Editing a minibinder against a Fido domain-containing protein

The target is a Fido domain-containing protein from Cellulomonas uda.

Target sequence: MWLQHGPLSRRVRGLYIRDAGALDSALARPASVVWGDEAYEGIHMKGAALLDGINRSRPLLDGNRRLSWTMVDAFYSLNDLRLTVEPDQGDEFVRAVGGENIDLEKIATWLEAHSSPSSEATG

Starting binder sequence: PLLDQISILYPKLFAGFEQLMNLDEKKLEKLKDFIKDIFYNFFFDDDDDDDDDDDDDDDELKEEMEKFMEKLYKEMLKKWKKR

In silico complex, binder last:
């Protein structure tokens, strides 16, 4: 490990903020209003904006994909939805988002297709 | 330095969800748990680490973090109730 810091790289992930302003902006993005209109209308568009914004602005030194996914997961859960894929499959999608510059509407469509109501309305 | 990062990030995450949606007290309790899980995931993500079975150091750190986050949650809750 001649150029790398070794002591916690094996197992430890730290929350190291690279850019606090970028974090503020990414977290505020989904609720943005432009000229009186919501820029991202509906849960799935807001989730897409949150996911994309964190991954594009990279507010943390590491773990931005994990942060973006866990925040969207929490957002959906608080709106009585659950994501129907496992977190590592979500990470795979987030990697594709960052690598392919996927349109927000396509991200929102994917999130909608991979979510379902969390309540058991029918037994 | 751990608590310093939490003190900066916790209010931002809370405010982010507050902007995203209408919160009520039931959802705020869930939000408290989700934010705690986010921090635990970043700091204690070692589910497959069996060599780290002694958890007395982790127990003290988790307890300290939990008390700190509870204090932050109570501050955020007070601000939310005033709005």
């Amino acid at each position: 490990m001649w150029l790398q810091h070794g002591p916690l790289s094996r197992r430890v992930r730290g929350l190291y903020i690279r850019d606090a302003g970028a974090l503020d902006s990414a977290l505020a993005r989904p609720a943005s209003v432009v000229w009186g209109d919501e820029a991202y209308e509906g849960i799935h568009m807001k989730g897409a904006a949150l996911l994309d914004g964190i991954n594009r602005s990279r507010p943390l030194l590491d773990g931005n994909r994990r942060l973006s996914w866990t925040m969207v997961d929490a957002f959906y859960s608080l709106n009585d939805l659950r994501l129907t894929v496992e977190p590592d499959q979500g990470d795979e999608f987030v990697r594709a988002v960052g690598g392919e510059n996927i349109d927000l509407e396509k991200i929102a469509t994917w999130l909608e297709a991979h979510s379902s109501p969390s309540s058991e309305a029918t037994g | 330095p751990l608590l310093d990062q939490i003190s900066i990030l916790y209010p931002k995450l809370f405010a982010g969800f507050e902007q995203l949606m209408n919160l009520d007290e039931k959802k705020l309790e869930k939000l408290k748990d989700f934010i705690k899980d986010i921090f635990y995931n970043f700091f204690f993500d070692d589910d497959d680490d069996d060599d780290d079975d002694d958890d007395d150091d982790d127990d003290e750190l988790k307890e300290e973090m939990e008390k700190f986050m509870e204090k932050l949650y109570k501050e955020m809750l007070k601000k939310w109730k005033k709005r």

Every structure and binding outcome described here is a computational prediction, and none has been measured.

Would a binder with Leu31Ile, in its second helix, be a stronger or a weaker candidate? Neither; it is predicted to be about equivalent. Leucine rests against the target's Leu78, and isoleucine does the same. The two are equally large and similarly hydrophobic, so the position of the branch seems to matter little here. The starting design remains the parent sequence, the best so far and the one on which edits are made.

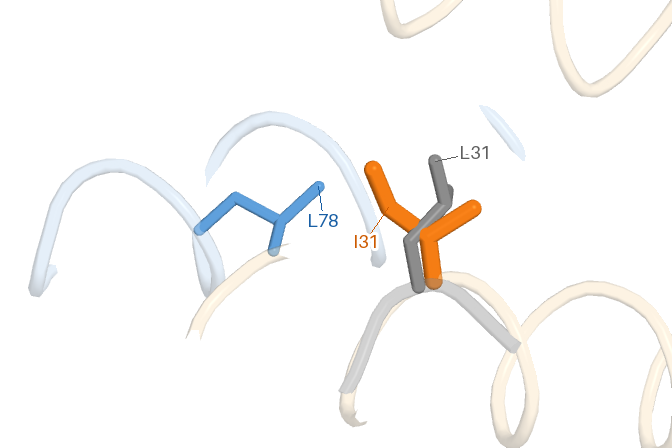
Binder edit Leu31Ile beside target Leu78, with the old side chain in gray, the new one in orange and target residues in blue. Here and below, any dashes link polar atoms that lie close in one sampled model; some don't hold up in repeat predictions, and the text doesn't count them.

Does the binder gain or lose affinity with Met21Tyr, in the loop after its first helix, together with Phe43Glu, in its second? It is predicted to lose affinity. Tyrosine keeps methionine's contacts with target Phe75 and Leu78 and adds hydrogen bonds to Asn79 and the backbone of Phe75. Glutamate, however, only grazes target Leu15, where phenylalanine lay snugly, and binder Leu31 lets go of target Leu78. The lost hydrophobic contact may outweigh the new bonds, but the two edits cannot be judged apart. Neither is kept.

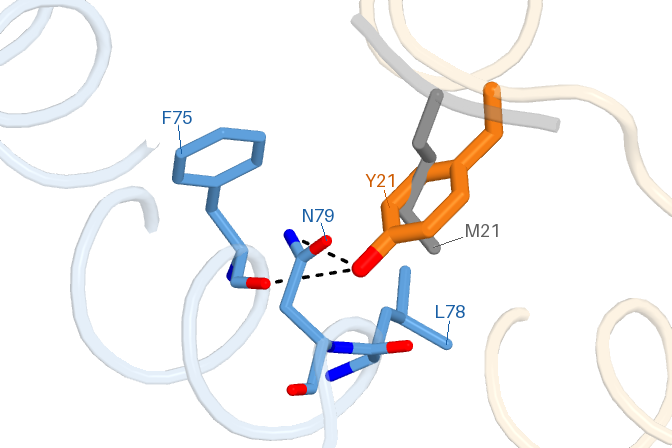
Binder edit Met21Tyr with target Phe75, Leu78 and Asn79.

Does Gln5Arg, in the first helix, reduce the binder's affinity? No, predicted affinity stays about as it is. Glutamine only brushes the target loop from Leu15 to Ile17, whereas arginine lies against Tyr16 and hydrogen bonds to the backbone of Gly14. Meanwhile binder Ile8 loses its contact with target Ile17, so gain and loss may cancel. The parent sequence stands.

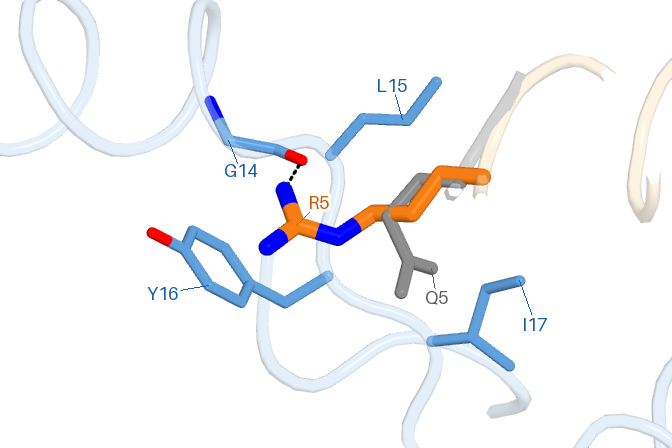
Binder edit Gln5Arg with target Gly14, Leu15, Tyr16 and Ile17.

Phe42Leu, in the binder's second helix: keep or toss? Keep; predicted binding improves. Phenylalanine sits among target Gly14, Leu15, Leu60, Gly63, Arg66 and Leu67. Leucine holds all of these except Gly14, and the binder's neighboring Phe43 now reaches target Val12. A smaller hydrophobic side chain plausibly fits this leucine-lined pocket more comfortably than a rigid ring. This candidate becomes the parent sequence.

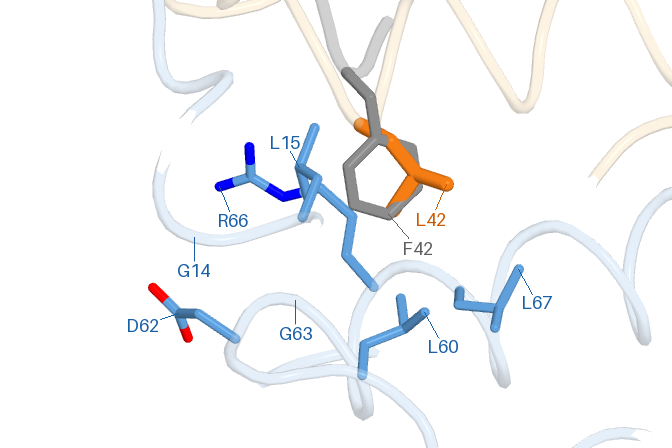
Binder edit Phe42Leu among target Gly14, Leu15, Leu60, Gly63, Arg66 and Leu67.

Would Leu31Phe with Leu42Glu, both in the binder's second helix, make a stronger or a weaker candidate? Far weaker, the prediction says. Binder residue 31 has only a glancing contact with target Leu78, before and after. Glu42, though, abandons the pocket that leucine filled and merely skims target Arg11. The binder shifts, and its Phe34 and Ile38 lose target Leu78 and Met71, respectively. The cost of burying a charge among leucines is a likely cause, although Leu42Glu is not tested alone. Both edits are dropped.

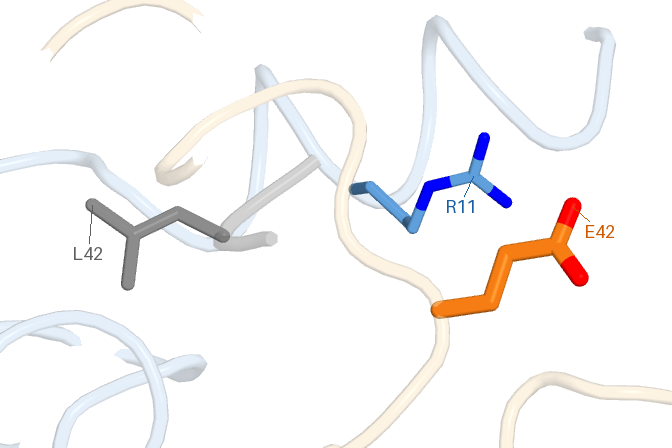
Binder edit Leu42Glu with target Arg11, the parent sequence's structure overlaid on the candidate's pose.

Is affinity gained or lost with Leu20Lys in the binder's first helix and Phe43Tyr in its second? It is lost, by a large predicted margin. Leu20 lies against target Pro30 and Phe75, while lysine meets Ala28 and Ala31 instead. Tyr43 gives up phenylalanine's close contact with target Val12 and Leu15, and the binder settles in a different position. Both edits bring polar groups to hydrophobic contacts, so either could be responsible, and neither is carried forward.

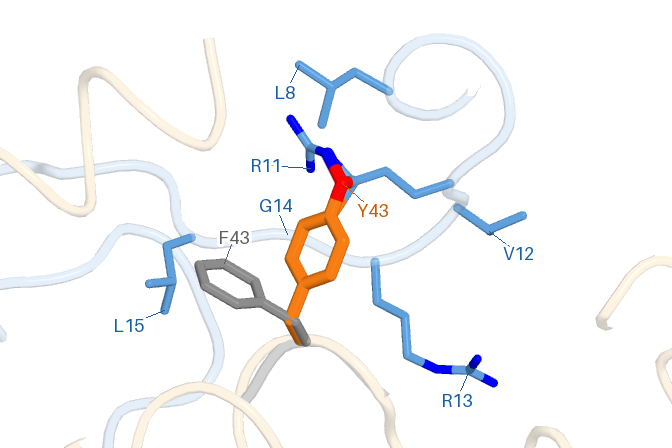
Binder edit Phe43Tyr with target Leu8 and the stretch from Arg11 to Leu15.

Does Gln5Asn reduce the binder's affinity? No, it leaves computed affinity much the same. In the current parent sequence, this first-helix glutamine touches target Tyr16 and hydrogen bonds to the backbone of Ile17. The shorter asparagine bonds to the backbone of Leu15 instead and touches both Leu15 and Tyr16. The target loop apparently offers an amide more than one partner. Gln5 stays.

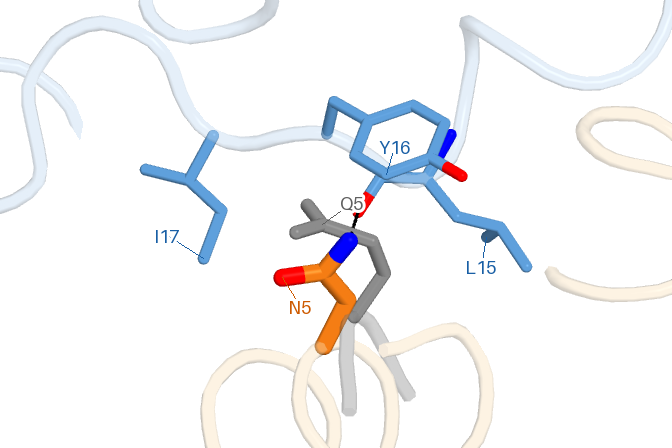
Binder edit Gln5Asn with target Leu15, Tyr16 and Ile17.

Asp53Ala, in the binder's acidic loop: keep or toss? Either, as predicted binding is essentially unaffected. Neither aspartate nor alanine makes a lasting contact with the target, so removing this charge has no evident interaction to disturb. The parent sequence is retained.

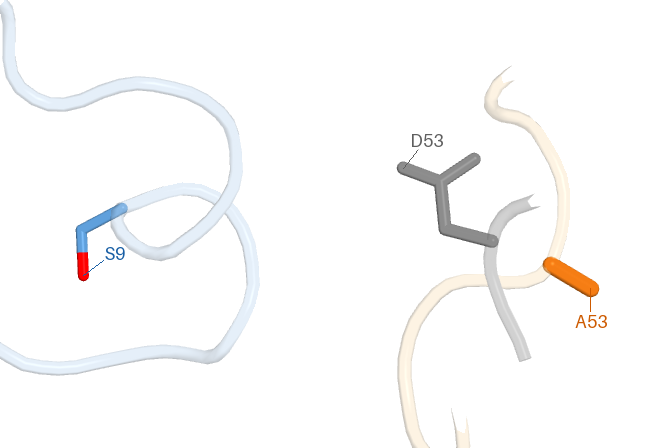
Binder edit Asp53Ala with target Ser9.

Would the binder be stronger or weaker with Met21Glu, just past its first helix, and Asn41Tyr, in its second? Weaker, as modelled. Glutamate trades methionine's packing against target Phe75 and Leu78 for a hydrogen bond to Asn79. Tyrosine keeps asparagine's contacts with target Arg66 and Thr70, and its backbone gains a hydrogen bond to Arg66. Uncovering the hydrophobic patch is a plausible cost, but the pairing leaves the cause open. Both edits are set aside.

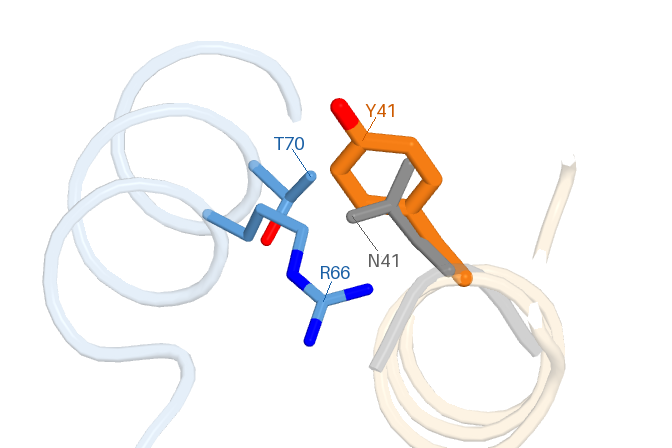
Binder edit Asn41Tyr with target Arg66 and Thr70.

Can you tell whether Ile38Gln, in the binder's second helix, gains or loses affinity? It is predicted to lose a great deal. Isoleucine lies across target Thr70 and Met71. Glutamine retains only Thr70, and binder Asn41 loses its own contact with that threonine. Since this edit comes alone, the loss belongs to position 38, where a polar amide is probably a poor substitute for hydrocarbon against methionine. Ile38 stays.

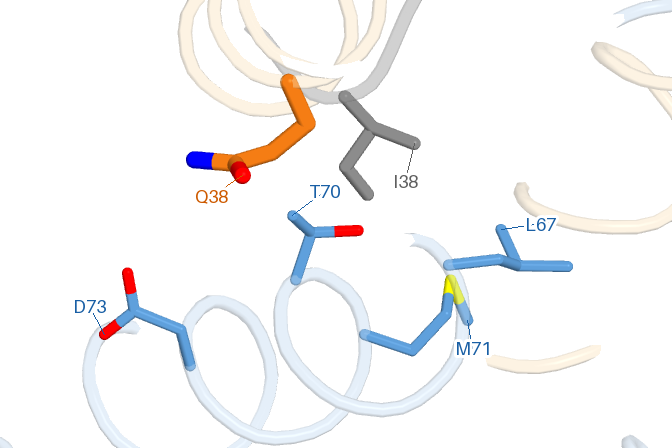
Binder edit Ile38Gln with target Leu67, Thr70, Met71 and Asp73.

Does Asp57Glu, in the third helix, reduce the binder's affinity? No, the prediction hardly moves. Aspartate has no stable partner on the target, and the longer glutamate, with the same charge, just grazes target Pro7. Binder Leu42 also loses contact with target Leu15, at no apparent cost. The edit is not adopted.

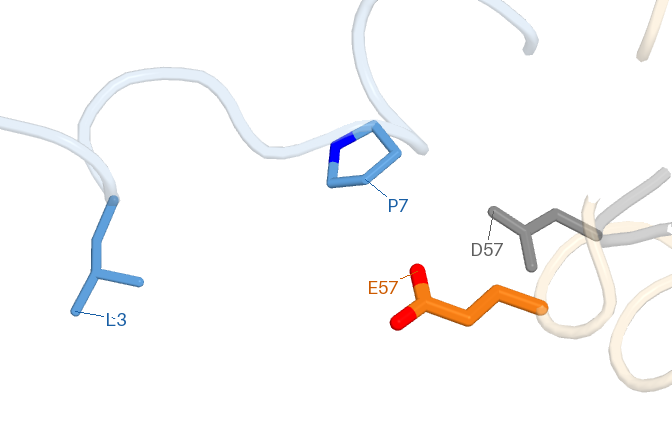
Binder edit Asp57Glu with target Leu3 and Pro7.

Phe43Val at the end of the binder's second helix, with Arg83Gln at its C terminus: keep or toss? Keep; binding is predicted to improve. Phenylalanine's packing against target Val12 and Leu15 gives way to a hydrogen bond between the backbones of binder Val43 and target Arg13. Binder Asp45 forms another such bond with target Arg11, while binder Phe44 and Leu9 pick up target Val12 and Leu15, respectively.

Removing the ring may let the two backbones lie side by side. Residue 83 has no persistent target contact in either form, but neither edit is tested alone, so the gain belongs to the pair. Both join Phe42Leu in the parent sequence.

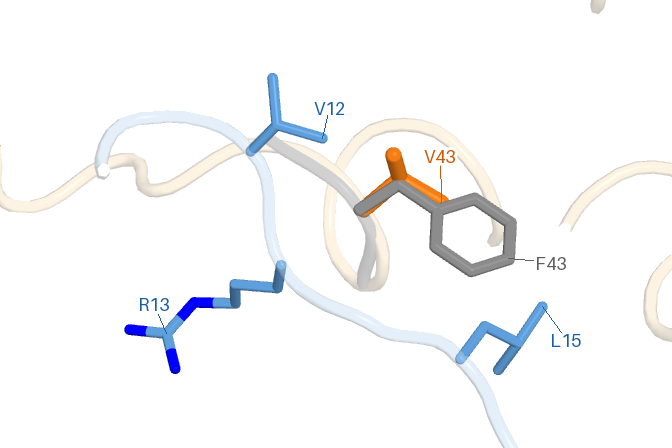
Binder edit Phe43Val with target Val12, Arg13 and Leu15.

Would Leu31Tyr, in the binder's second helix, give a stronger or a weaker candidate? Weaker, by the prediction. Tyrosine actually makes fuller contact with target Leu78 than leucine now does, and binder Met21 gains target Asn79. Yet binder Phe17 loses target Phe75, and binder Leu20 loses target Lys46. A bulky ring here may unsettle the first helix, which would fit with isoleucine being tolerated and phenylalanine appearing in a much weaker pair. Leu31 stays.

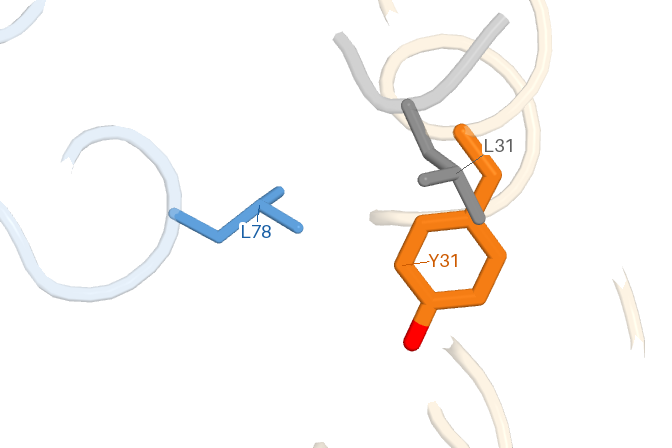
Binder edit Leu31Tyr with target Leu78.

Does the binder gain or lose affinity with Asp53Gly, in its acidic loop? Neither; expected affinity is about unchanged. Glycine frees the backbone but, like aspartate, finds no regular partner, although binder Asp45 gains packing against target Arg13. Together with the alanine result, this suggests that the side chain at 53 matters little. The parent sequence stands.

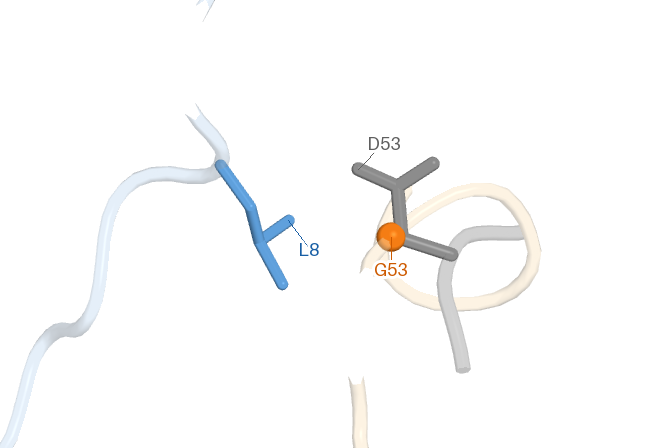
Binder edit Asp53Gly with target Leu8.

Does Leu13His, in the first helix, reduce the binder's affinity? Yes, predicted affinity falls sharply. Leucine rests on target Met71, which binder Phe17 and Ile38 also touch. With histidine, the binder cannot be placed reliably on the target, so there are no new contacts to interpret. A polar ring presumably suits this hydrophobic cluster poorly, and the edit is discarded.

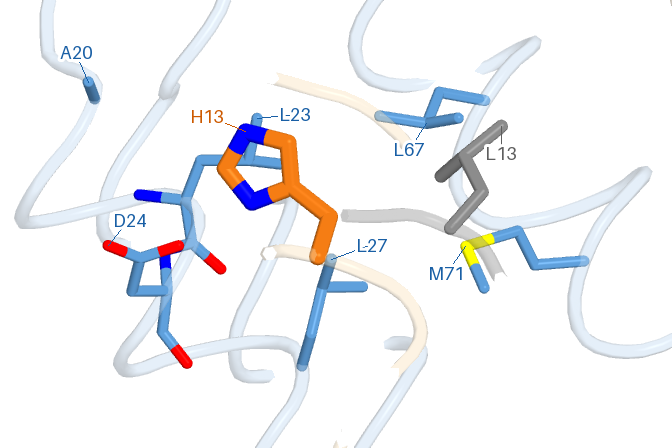
Binder edit Leu13His, overlaid on the parent sequence's pose, with target Ala20, Leu23, Asp24, Leu27, Leu67 and Met71.

Asp58Glu, in the binder's third helix: keep or toss? Either; modelled binding is about the same. Aspartate lightly touches target Val12, and glutamate lightly touches Arg11. The opposite charges could attract, but the encounter seems too slight to count. The parent sequence keeps Asp58.

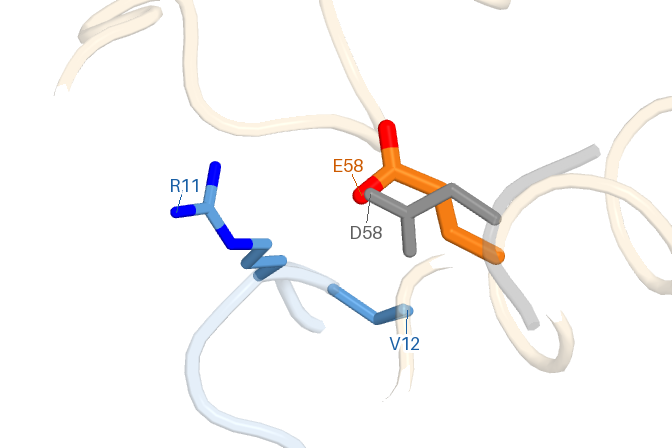
Binder edit Asp58Glu with target Arg11 and Val12.

Would Asp52Glu, in the binder's acidic loop, make a stronger or a weaker candidate? Neither; the two are computed to be roughly equivalent. Residue 52 has no settled contact with the target at either length. A salt bridge appears between binder Asp55 and target Arg10, but brings no evident benefit, perhaps because water competes well for charges on loops. The edit is left behind.

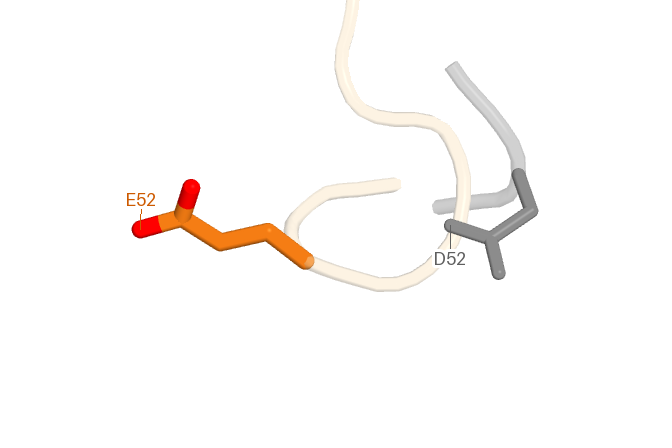
Binder edit Asp52Glu, with the parent sequence's structure overlaid on the candidate's pose and no target residue near enough to draw.

Is affinity gained or lost with Ile8Lys, in the binder's first helix? Neither, to judge by the prediction. Isoleucine leans on target Ile17, which lysine scarcely meets. Binder Leu9 moves from target Leu15 and Leu23 onto Ile17, and binder Gln5 exchanges its hydrogen bond to Ile17 for bonds to target Tyr16 and the backbone of Leu15. These rearrangements may make up for the loss. Ile8 stays.

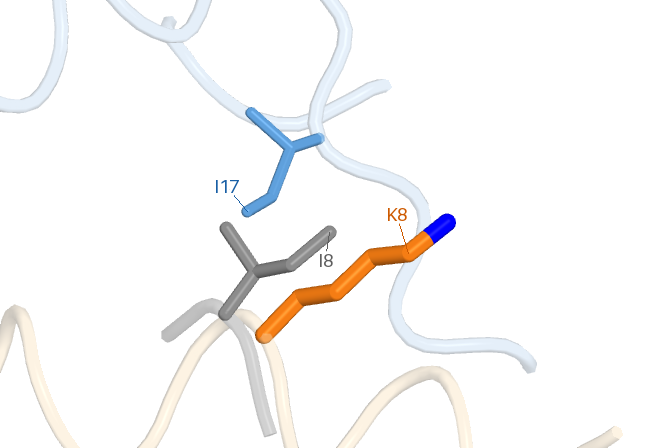
Binder edit Ile8Lys with target Ile17.

The best design overall carries Phe42Leu, Phe43Val and Arg83Gln. It is predicted to bind far better than the starting design, and its interface is modelled with confidence.

Final binder sequence: PLLDQISILYPKLFAGFEQLMNLDEKKLEKLKDFIKDIFYNLVFDDDDDDDDDDDDDDDELKEEMEKFMEKLYKEMLKKWKKQ

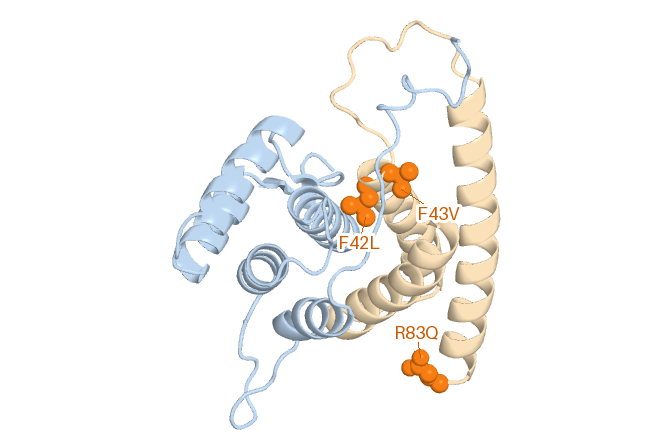
The whole final complex, with the target in pale blue, the binder in pale orange and the side chains changed by Phe42Leu, Phe43Val and Arg83Gln as orange spheres.

What, then, does this target want from a binder? The predictions favor a hydrophobic face laid over the target helix from Leu67 to Leu78. Binder Leu13 and Ile38, both against target Met71, have the clearest need for nonpolar side chains. Binder Phe17, Leu20, Met21 and Phe34 extend that face toward target Phe75 and Leu78, and binder Lys12 forms a salt bridge with target Asp24, though none of these is tested alone.

At binder position 42, the predictions favor leucine over phenylalanine for the pocket formed by target Leu60, Gly63, Arg66 and Leu67. Beside it they favor valine at 43, seen only together with Gln83, in an arrangement where the binder's backbone pairs with target Arg11 and Arg13. At binder position 31 they prefer leucine or isoleucine to tyrosine. The edits tried at binder positions 5, 8, 52, 53, 57 and 58 make little difference.

The predictions argue against polar side chains at binder positions 13 and 38 and, less certainly because those edits come in pairs, against charges at 20, 21, 42 and 43. They favor keeping the central hydrophobic contacts, with side chains sized to fit, over trading them for side-chain hydrogen bonds.